The target is an HD domain-containing protein from Eubacteriales.

Target sequence: MDKLLDLTRDFDAAKAAFEAYLDEYDRADDKIHLKIVHTYGVVDASEDIARRMGLDEEDVQLAKVIGLLHDIGRFEQIRRFDSFEPGTM

Starting antibody Fv, numbered sequentially along each chain: VH: QVQLVQSGAEVKKPGASVKVSCKVSGYTDRNRVTHWVRQAPGKGLEWMGGFLLILKVAIYAQKFQGRVTMTEDTSTDTAYMELSSLRSEDTAVYYCATQDLIHGDDYYFDPWGRGTLVTVSS VL: QSALTQPPSASGSPGQSVTISCTGTSSDIGRFATSSWYQQHPGKAPKLMIYEVSKRPSGVPDRFSGSKSGNTASLTVSGLQAEDEADYYCSSGAFPFVFPVFGTGTKVTVL

Co-folded model of the target and the binder:
Amino acid sequence: MDKLLDLTRDFDAAKAAFEAYLDEYDRADDKIHLKIVHTYGVVDASEDIARRMGLDEEDVQLAKVIGLLHDIGRFEQIRRFDSFEPGTM
Amino acid sequence: QVQLVQSGAEVKKPGASVKVSCKVSGYTDRNRVTHWVRQAPGKGLEWMGGFLLILKVAIYAQKFQGRVTMTEDTSTDTAYMELSSLRSEDTAVYYCATQDLIHGDDYYFDPWGRGTLVTVSS
Amino acid sequence: QSALTQPPSASGSPGQSVTISCTGTSSDIGRFATSSWYQQHPGKAPKLMIYEVSKRPSGVPDRFSGSKSGNTASLTVSGLQAEDEADYYCSSGAFPFVFPVFGTGTKVTVL
Repeated sequence: MDKLLDLTRDFDAAKAAFEAYLDEYDRADDKIHLKIVHTYGVVDASEDIARRMGLDEEDVQLAKVIGLLHDIGRFEQIRRFDSFEPGTM
Repeated sequence: QVQLVQSGAEVKKPGASVKVSCKVSGYTDRNRVTHWVRQAPGKGLEWMGGFLLILKVAIYAQKFQGRVTMTEDTSTDTAYMELSSLRSEDTAVYYCATQDLIHGDDYYFDPWGRGTLVTVSS
Repeated sequence: QSALTQPPSASGSPGQSVTISCTGTSSDIGRFATSSWYQQHPGKAPKLMIYEVSKRPSGVPDRFSGSKSGNTASLTVSGLQAEDEADYYCSSGAFPFVFPVFGTGTKVTVL
């Protein structure tokens, strides 16, 4: 089995894994690019909300990781449906 | 159709560990999260964590952080949840359930395994 | 984490309707989390009845309906039948704001 990341403690490690995964995709594709931008926007919003709630640093890290990963299936969805159907996918 | 087949009931003593398996069969797409949800007798559903197969990472509920490990073996399509330092309060039915990342933009669990009863008694 | 609040019980006679509320914050119900509803008979696994607020999976009768208003999701079971006697749980998957959470559960009794 591959080593698991401890997402509650290491946003930077989660980000590195996410960025390596994105290397499987065409980042220049408009839909892929927009989803990346959206994802990091959600990370920033999640951090802001967690800090306003008074969560400790471990929970802030977890909130950011959840934001990073919330749309993870959309990258394959875009690639798979763009391959089969022209248009908005 | 996806089916989830869980391992059989377990009886454990306090301080032991348990490892429950959940075999995913049928449609086997790595674009899924396998969730673990437990239910103590007469109580409600309690989310324990989920395993994101794409990145092979787990997210654990804070209550279980440090005691739970969730993994998946891609060669057998079998998810595992291991809970350590068992207490009598850990007596529950443990369910696996899946979230499809491709065919929805909603967060819901379907299908569910039938559950694995873990009894922790002295 | 906070649980979604449901009434502990609801009841109705055969043929009547019951409505179960599920109340959370706007981040749980409104923006990134939508609601889903699960039926659980004694000794059985939960079964998905409603997803994406109001959609029914194939095989779920149309007497089950879901809705949302503000921070409250609702499940309505119309034309109550004996087999509807079960526990019902709502859930909200709250990325990025909260972990997936379940409601406190509602026992529906058919009188």

Every structure and effect on binding here is computed, a judgment from a structure prediction model's view of the interface rather than a measurement.

## Mutant 1: CDR-H2 and CDR-L3

Heavy-chain Leu55→Ala + light-chain Phe97→Asp is predicted to destabilize the complex severely, so the starting design remains the baseline. Heavy-chain Leu55 rests against target Phe18 and Tyr21, while light-chain Phe97 has no consistent partner. Removing hydrophobic bulk from an aromatic patch is a plausible cause, but the mutant cannot be placed reliably and the two effects cannot be separated.

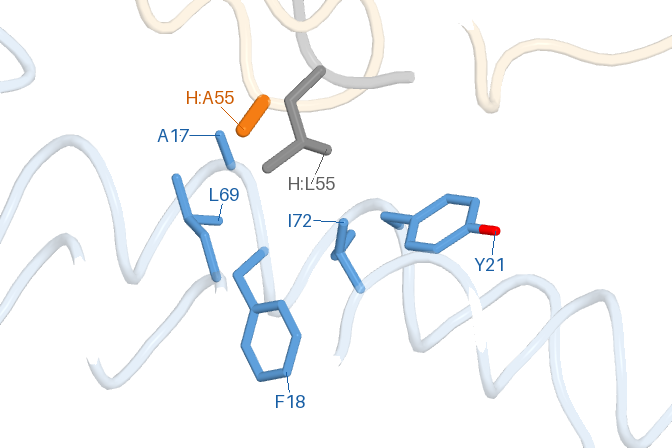
Heavy-chain Leu55→Ala, with the old side chain gray, the new one orange, and target Ala17, Phe18, Tyr21, Leu69 and Ile72 blue. Each close-up shows one of several predicted models, with close polar atoms joined by dashes; the discussion ignores those that don't recur across predictions.

## Mutant 2: CDR-H2 and CDR-L3

Heavy-chain Leu55→Phe + light-chain Pro96→Ala is predicted to destabilize the complex and is dropped. Again the binding geometry is uncertain. A rigid ring may fit against target Phe18 and Tyr21 less well than leucine, and light-chain Pro96, though it makes no stable contact here, may help shape its loop.

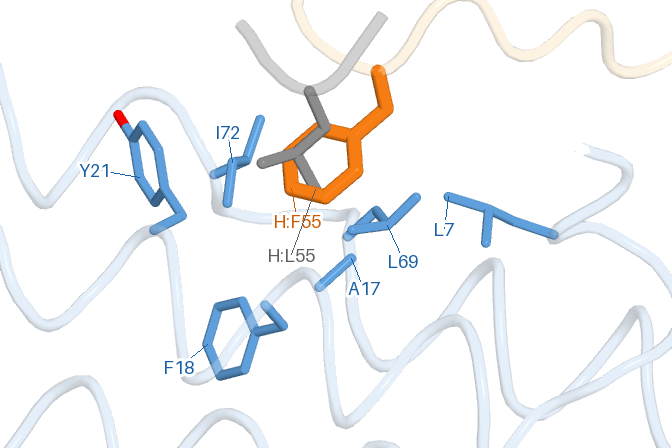
Heavy-chain Leu55→Phe among target Leu7, Ala17, Phe18, Tyr21, Leu69 and Ile72.

## Mutant 3: CDR-H2 and CDR-L3

Heavy-chain Phe51→Gly + heavy-chain Ile54→Gln + light-chain Phe95→Tyr leaves predicted stability about the same, and the baseline stands. The glycine largely gives up target Leu4, the glutamine keeps target Tyr21 but loses Ile72, and the tyrosine keeps target His70 but loses Ile66. Meanwhile, heavy-chain Lys56 and Ala58 form main-chain hydrogen bonds with target Leu5, which may offset the lost packing.

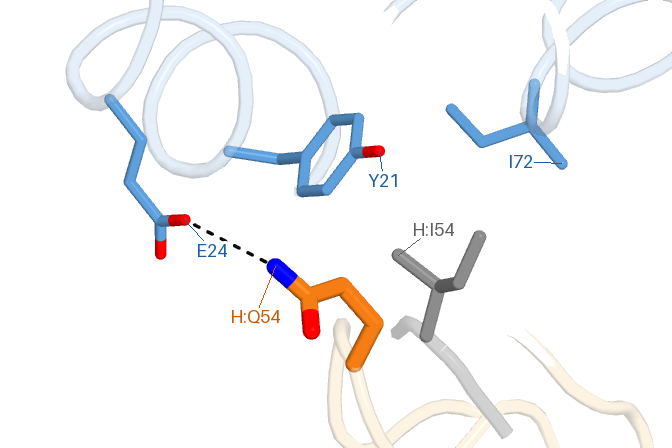
Heavy-chain Ile54→Gln beside target Tyr21, Glu24 and Ile72.

## Mutant 4: CDR-H1

Heavy-chain Asn31→His is predicted to stabilize the complex and becomes the baseline. Asparagine lies against target Glu76; histidine keeps that contact and adds a hydrogen bond to target Tyr21. The imidazole probably suits this spot because it combines a flat packing face with nitrogens that can reach the tyrosine hydroxyl.

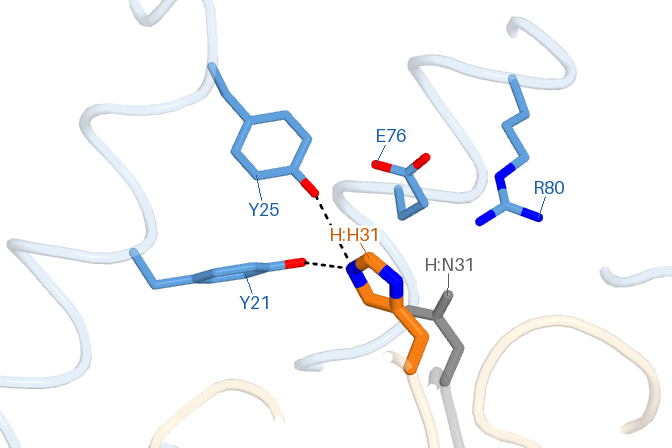
Heavy-chain Asn31→His with target Tyr21, Tyr25, Glu76 and Arg80.

## Mutant 5: CDR-H3 and CDR-L3

Heavy-chain Ile102→Val + light-chain Phe95→Gly + light-chain Val98→Leu is predicted to stabilize the complex, and all three mutations are carried forward. The new valine preserves the packing against target Glu76 and Phe81 and the backbone hydrogen bond to Gln77, and adds contact with Arg80. Light-chain Leu98 reaches target Ile66, where the shorter valine had no regular partner. Light-chain Phe95 has no persistent contact in the outgoing baseline, so a glycine that grazes target His70 may cost little. No single mutation can take the credit.

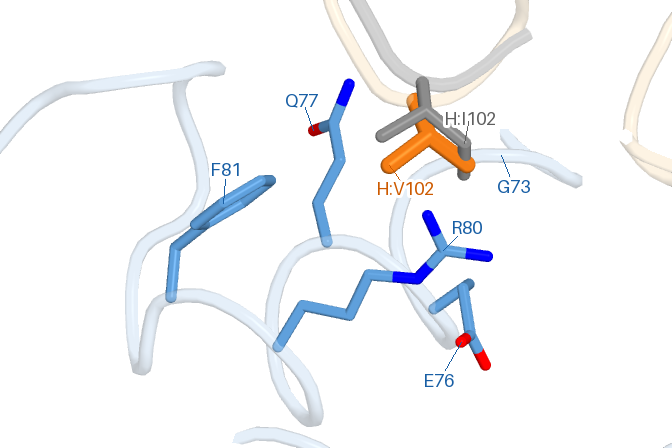
Heavy-chain Ile102→Val with target Gly73, Glu76, Gln77, Arg80 and Phe81.

## Mutant 6: CDR-H2

With heavy-chain Ile54→Pro, the prediction is a destabilized complex, so isoleucine stays. Proline holds target Tyr21 but loses Ile72, which heavy-chain Leu55 and Leu101 pick up. Glutamine lost the same contact in mutant 3 without a net penalty, so proline's constraint on the backbone may matter more than the missing packing.

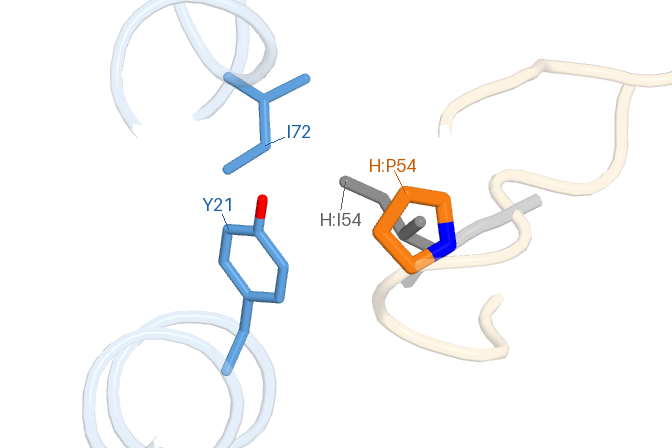
Heavy-chain Ile54→Pro beside target Tyr21 and Ile72.

## Mutant 7: CDR-H2 and CDR-L3

Heavy-chain Ile54→Phe + light-chain Pro96→Val is predicted to destabilize the complex greatly and is discarded. Phenylalanine still meets target Tyr21 and Ile72, but heavy-chain Phe51, Leu52 and Leu55 lose packing, as though the ring displaces its neighbors. Light-chain Pro96 now sits against target Leu69 and His70, whereas valine only brushes Ile66. Either mutation could be responsible.

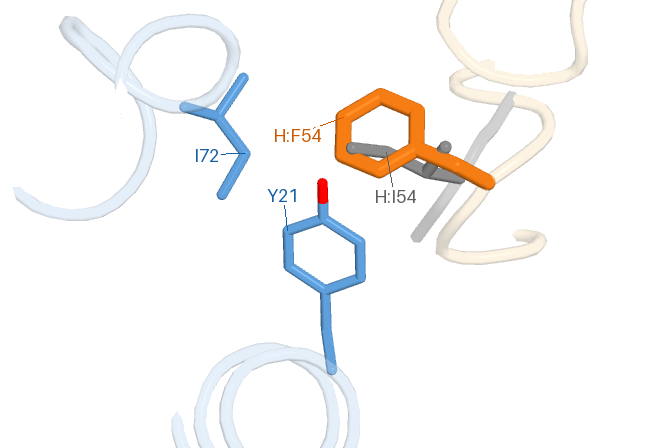
Heavy-chain Ile54→Phe beside target Tyr21 and Ile72.

## Mutant 8: CDR-H3

Heavy-chain Leu101→His is predicted to destabilize the complex, leaving the baseline unchanged. Leucine makes a backbone hydrogen bond to target Gln77; histidine instead packs against target Gly73 and hydrogen-bonds with Gly73 and Arg74. Elsewhere, heavy-chain His31 loses target Tyr25, and heavy-chain Leu55 loses target Phe18 and Tyr21. The local polar gains apparently fail to pay for loosening the aromatic patch.

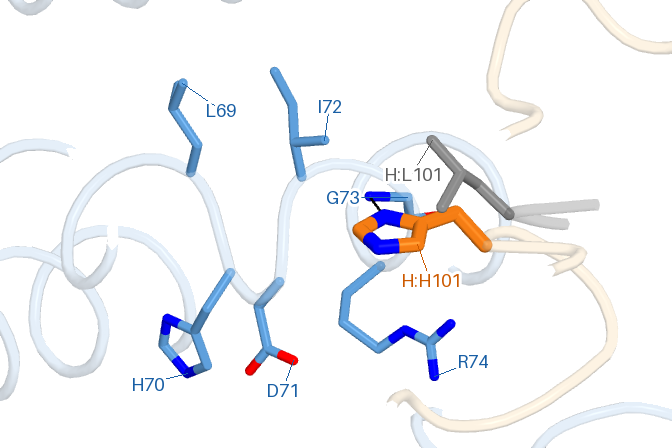
Heavy-chain Leu101→His with the target stretch from Leu69 to Arg74.

## Mutant 9: CDR-H1 and CDR-L3

For heavy-chain Asp29→Phe + heavy-chain His31→Asn + light-chain Pro96→Gly, the prediction is strong destabilization, and none is kept. Phenylalanine cannot replace the aspartate's salt bridge to target Arg80. Asparagine still hydrogen-bonds to target Tyr21 but loses Tyr25, and glycine largely surrenders the packing against target Leu69 and His70. The antibody also shifts on the target, making blame hard to assign.

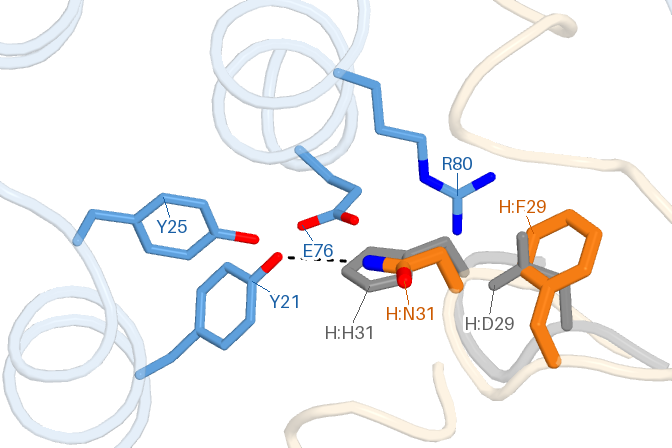
Heavy-chain His31→Asn + Asp29→Phe with target Tyr21, Tyr25, Glu76 and Arg80.

## Mutant 10: CDR-H1

Heavy-chain His31→Asn is predicted to destabilize the complex sharply, so histidine stays. In the baseline it hydrogen-bonds to target Tyr21 and Tyr25 and lies against Tyr21 and Glu76; asparagine retains only the Glu76 contact. This isolates the histidine's importance, probably as a bridge between the tyrosines, and shows that the reversion could account for much of mutant 9's loss.

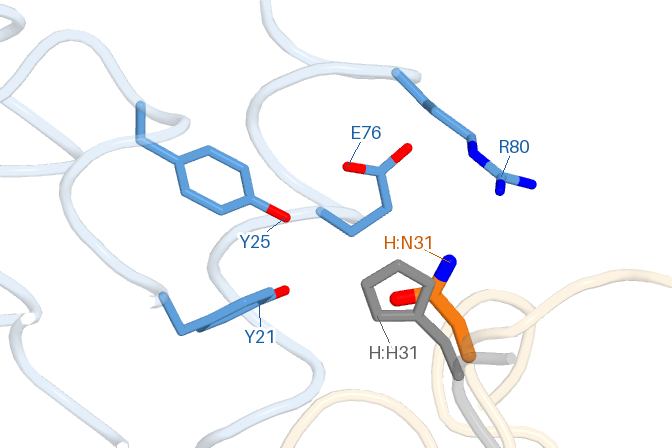
Heavy-chain His31→Asn with target Tyr21, Tyr25, Glu76 and Arg80.

## Mutant 11: CDR-H2

Heavy-chain Val57→Gly is predicted to stabilize the complex and joins the baseline. Valine packs against target Leu7, while glycine merely skims Leu5 and Leu7. Heavy-chain Leu55, however, gains target Leu7, Leu69 and Ile72 while giving up Phe18. Removing a branched side chain may let the loop settle that leucine into the hydrophobic surface, outweighing packing lost by heavy-chain Phe51 and Leu52.

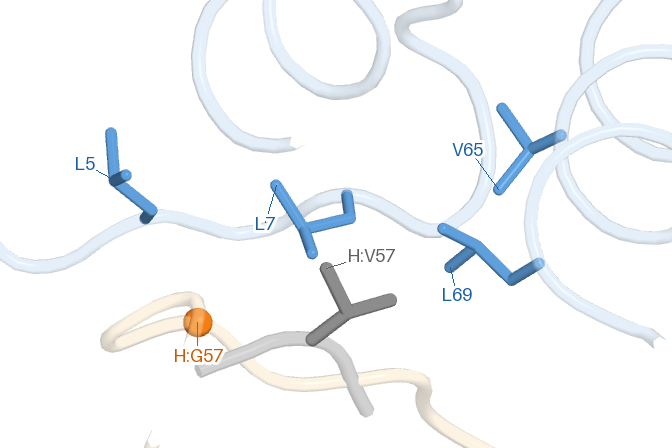
Heavy-chain Val57→Gly near target Leu5, Leu7, Val65 and Leu69.

## Mutant 12: CDR-H2

Heavy-chain Lys56→Arg has essentially no predicted effect on stability and is not adopted. Lysine makes only glancing contact with target Lys3 and Leu5, whereas arginine packs against target Asp2 and forms a salt bridge with it. An ion pair so near a chain terminus may be too mobile and solvated to add much.

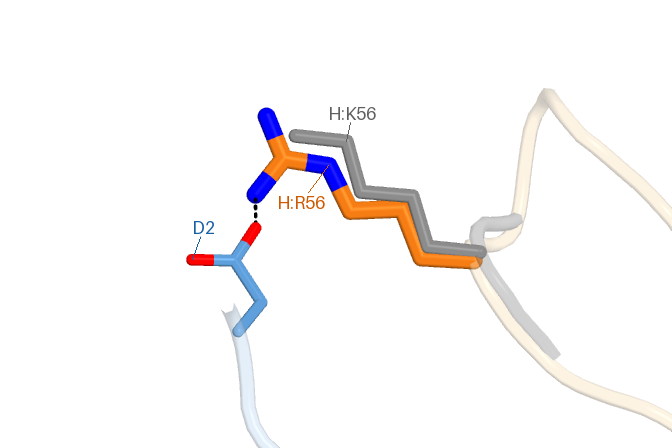
Heavy-chain Lys56→Arg beside target Asp2.

## Mutant 13: CDR-H1 and CDR-H2

Heavy-chain Arg30→Ile + heavy-chain Ile59→Asn is predicted to destabilize the complex and is set aside. The first mutation removes a salt bridge to target Glu24, although it also relieves a like-charge approach to target Arg79. The second replaces packing against target Leu7 and Thr8 with a polar amide that hardly reaches them. Either loss could explain the result.

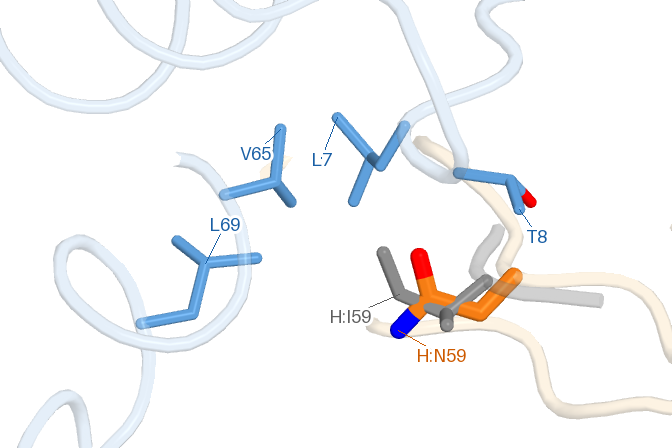
Heavy-chain Ile59→Asn near target Leu7, Thr8, Val65 and Leu69.

## Mutant 14: CDR-H1 and CDR-H2

Heavy-chain His31→Phe + heavy-chain Leu55→Gly is predicted to destabilize the complex severely, and the baseline holds. Phenylalanine reproduces histidine's packing against target Tyr21 and Glu76 but cannot make its hydrogen bonds. Glycine abandons the leucine's contacts with target Leu7, Ala17, Tyr21, Leu69 and Ile72. Both probably hurt, consistent with earlier mutants, though their shares are unknown.

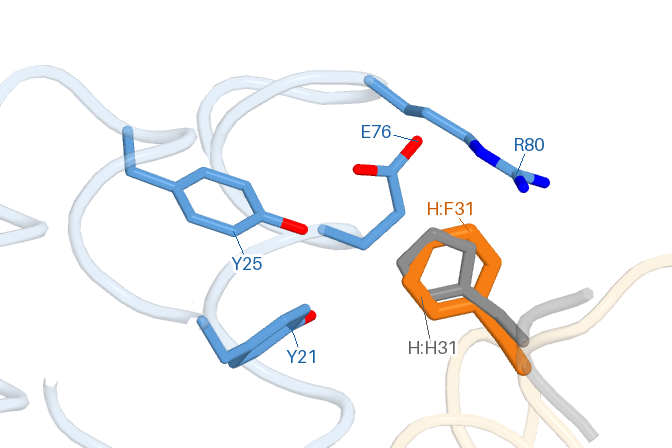
Heavy-chain His31→Phe with target Tyr21, Tyr25, Glu76 and Arg80.

## Mutant 15: CDR-H2

Heavy-chain Leu52→Arg is predicted to destabilize the complex and is not retained. Both residues only graze target Leu69, so the direct contacts do not explain it. Nearby, heavy-chain Leu55 loses target Tyr21, and heavy-chain Ile59 loses target Leu7 and Thr8. A long, charged side chain may unsettle this hydrophobic region, despite new CDR-H3 backbone hydrogen bonds to target Arg74.

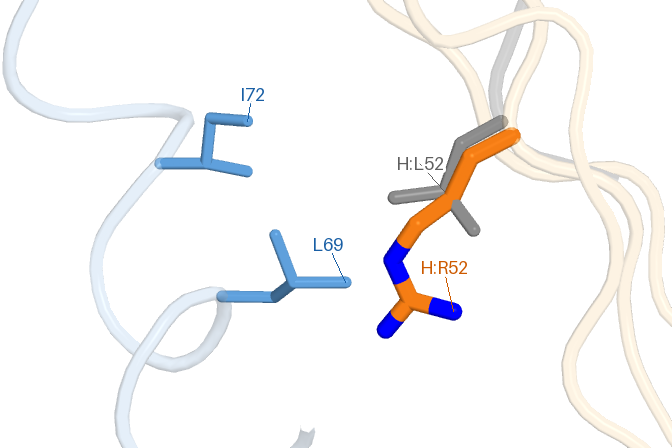
Heavy-chain Leu52→Arg near target Leu69 and Ile72.

## Mutant 16: CDR-H2 and CDR-L3

Heavy-chain Leu52→Ile + light-chain Phe97→Pro is predicted to stabilize the complex, and both mutations are kept. Isoleucine, like leucine, lightly touches target Leu69, and it also brushes Leu7. Proline exchanges the phenylalanine's contact with target Ile66 for His70. Heavy-chain Ile54 and Leu55 lose target Ile72, so the contacts offer no clear explanation. Adjacent prolines may stiffen CDR-L3 in a useful shape, but neither mutation is tested alone.

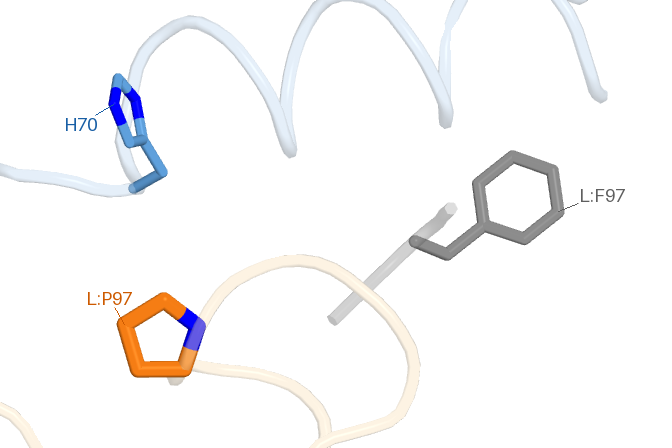
Light-chain Phe97→Pro beside target His70, with the previous antibody superimposed on the new pose.

## The final design

Mutant 16 is the best design overall, predicted to form a far more stable complex than the starting antibody, with a confidently modelled interface. It carries heavy-chain Asn31→His + Leu52→Ile + Val57→Gly + Ile102→Val and light-chain Phe95→Gly + Phe97→Pro + Val98→Leu.

Final sequence: VH: QVQLVQSGAEVKKPGASVKVSCKVSGYTDRHRVTHWVRQAPGKGLEWMGGFILILKGAIYAQKFQGRVTMTEDTSTDTAYMELSSLRSEDTAVYYCATQDLVHGDDYYFDPWGRGTLVTVSS VL: QSALTQPPSASGSPGQSVTISCTGTSSDIGRFATSSWYQQHPGKAPKLMIYEVSKRPSGVPDRFSGSKSGNTASLTVSGLQAEDEADYYCSSGAGPPLFPVFGTGTKVTVL

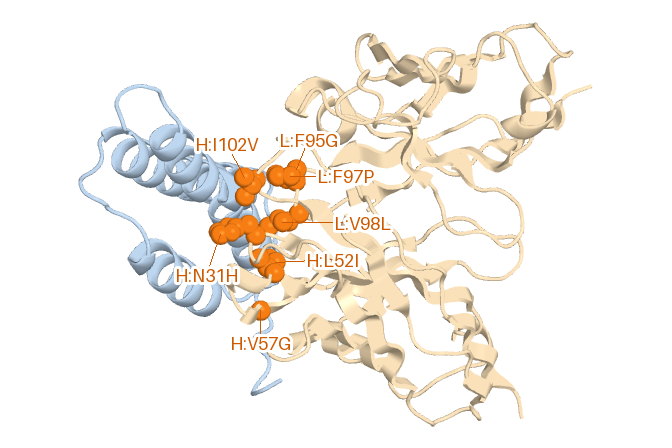
The whole final complex, with the target pale blue, the antibody pale orange and side chains that differ from the start as orange spheres.

## What this target wants

The predictions most clearly favor histidine at heavy-chain 31, a ring that can both pack and hydrogen-bond at target Tyr21 and Tyr25. Beside it, heavy-chain Asp29 and Arg30 complement the charges of target Arg80 and Glu24, though neither is tested in isolation.

In CDR-H2, they favor medium-sized aliphatic side chains: heavy-chain Ile54 against target Tyr21, and heavy-chain Leu55 against target Leu7, Ala17, Tyr21 and Leu69, with glycine at heavy-chain 57 apparently making room. The target's N-terminal loop is held by backbone hydrogen bonds from heavy-chain Ala58 and by heavy-chain framework residues Tyr60, Gln65 and Thr69.

In the favored CDR-H3, heavy-chain Leu101 and Val102 pack along the target helix from Ile72 to Arg80, and heavy-chain Asp105 pairs with target Arg74. Light-chain Pro96, Pro97, Leu98 and Phe99 supply a nonpolar surface for target Leu62, Ile66, Leu69 and His70.

The predictions disfavor heavy-chain Asn31, Arg52, Pro54 and His101. Combined mutants also argue, less directly, against shrinking or enlarging heavy-chain Leu55, making heavy-chain Ile59 polar, or replacing light-chain Pro96. An added salt bridge or hydrogen bond does not guarantee a predicted gain, especially when it comes at the expense of the contacts around the target's tyrosines.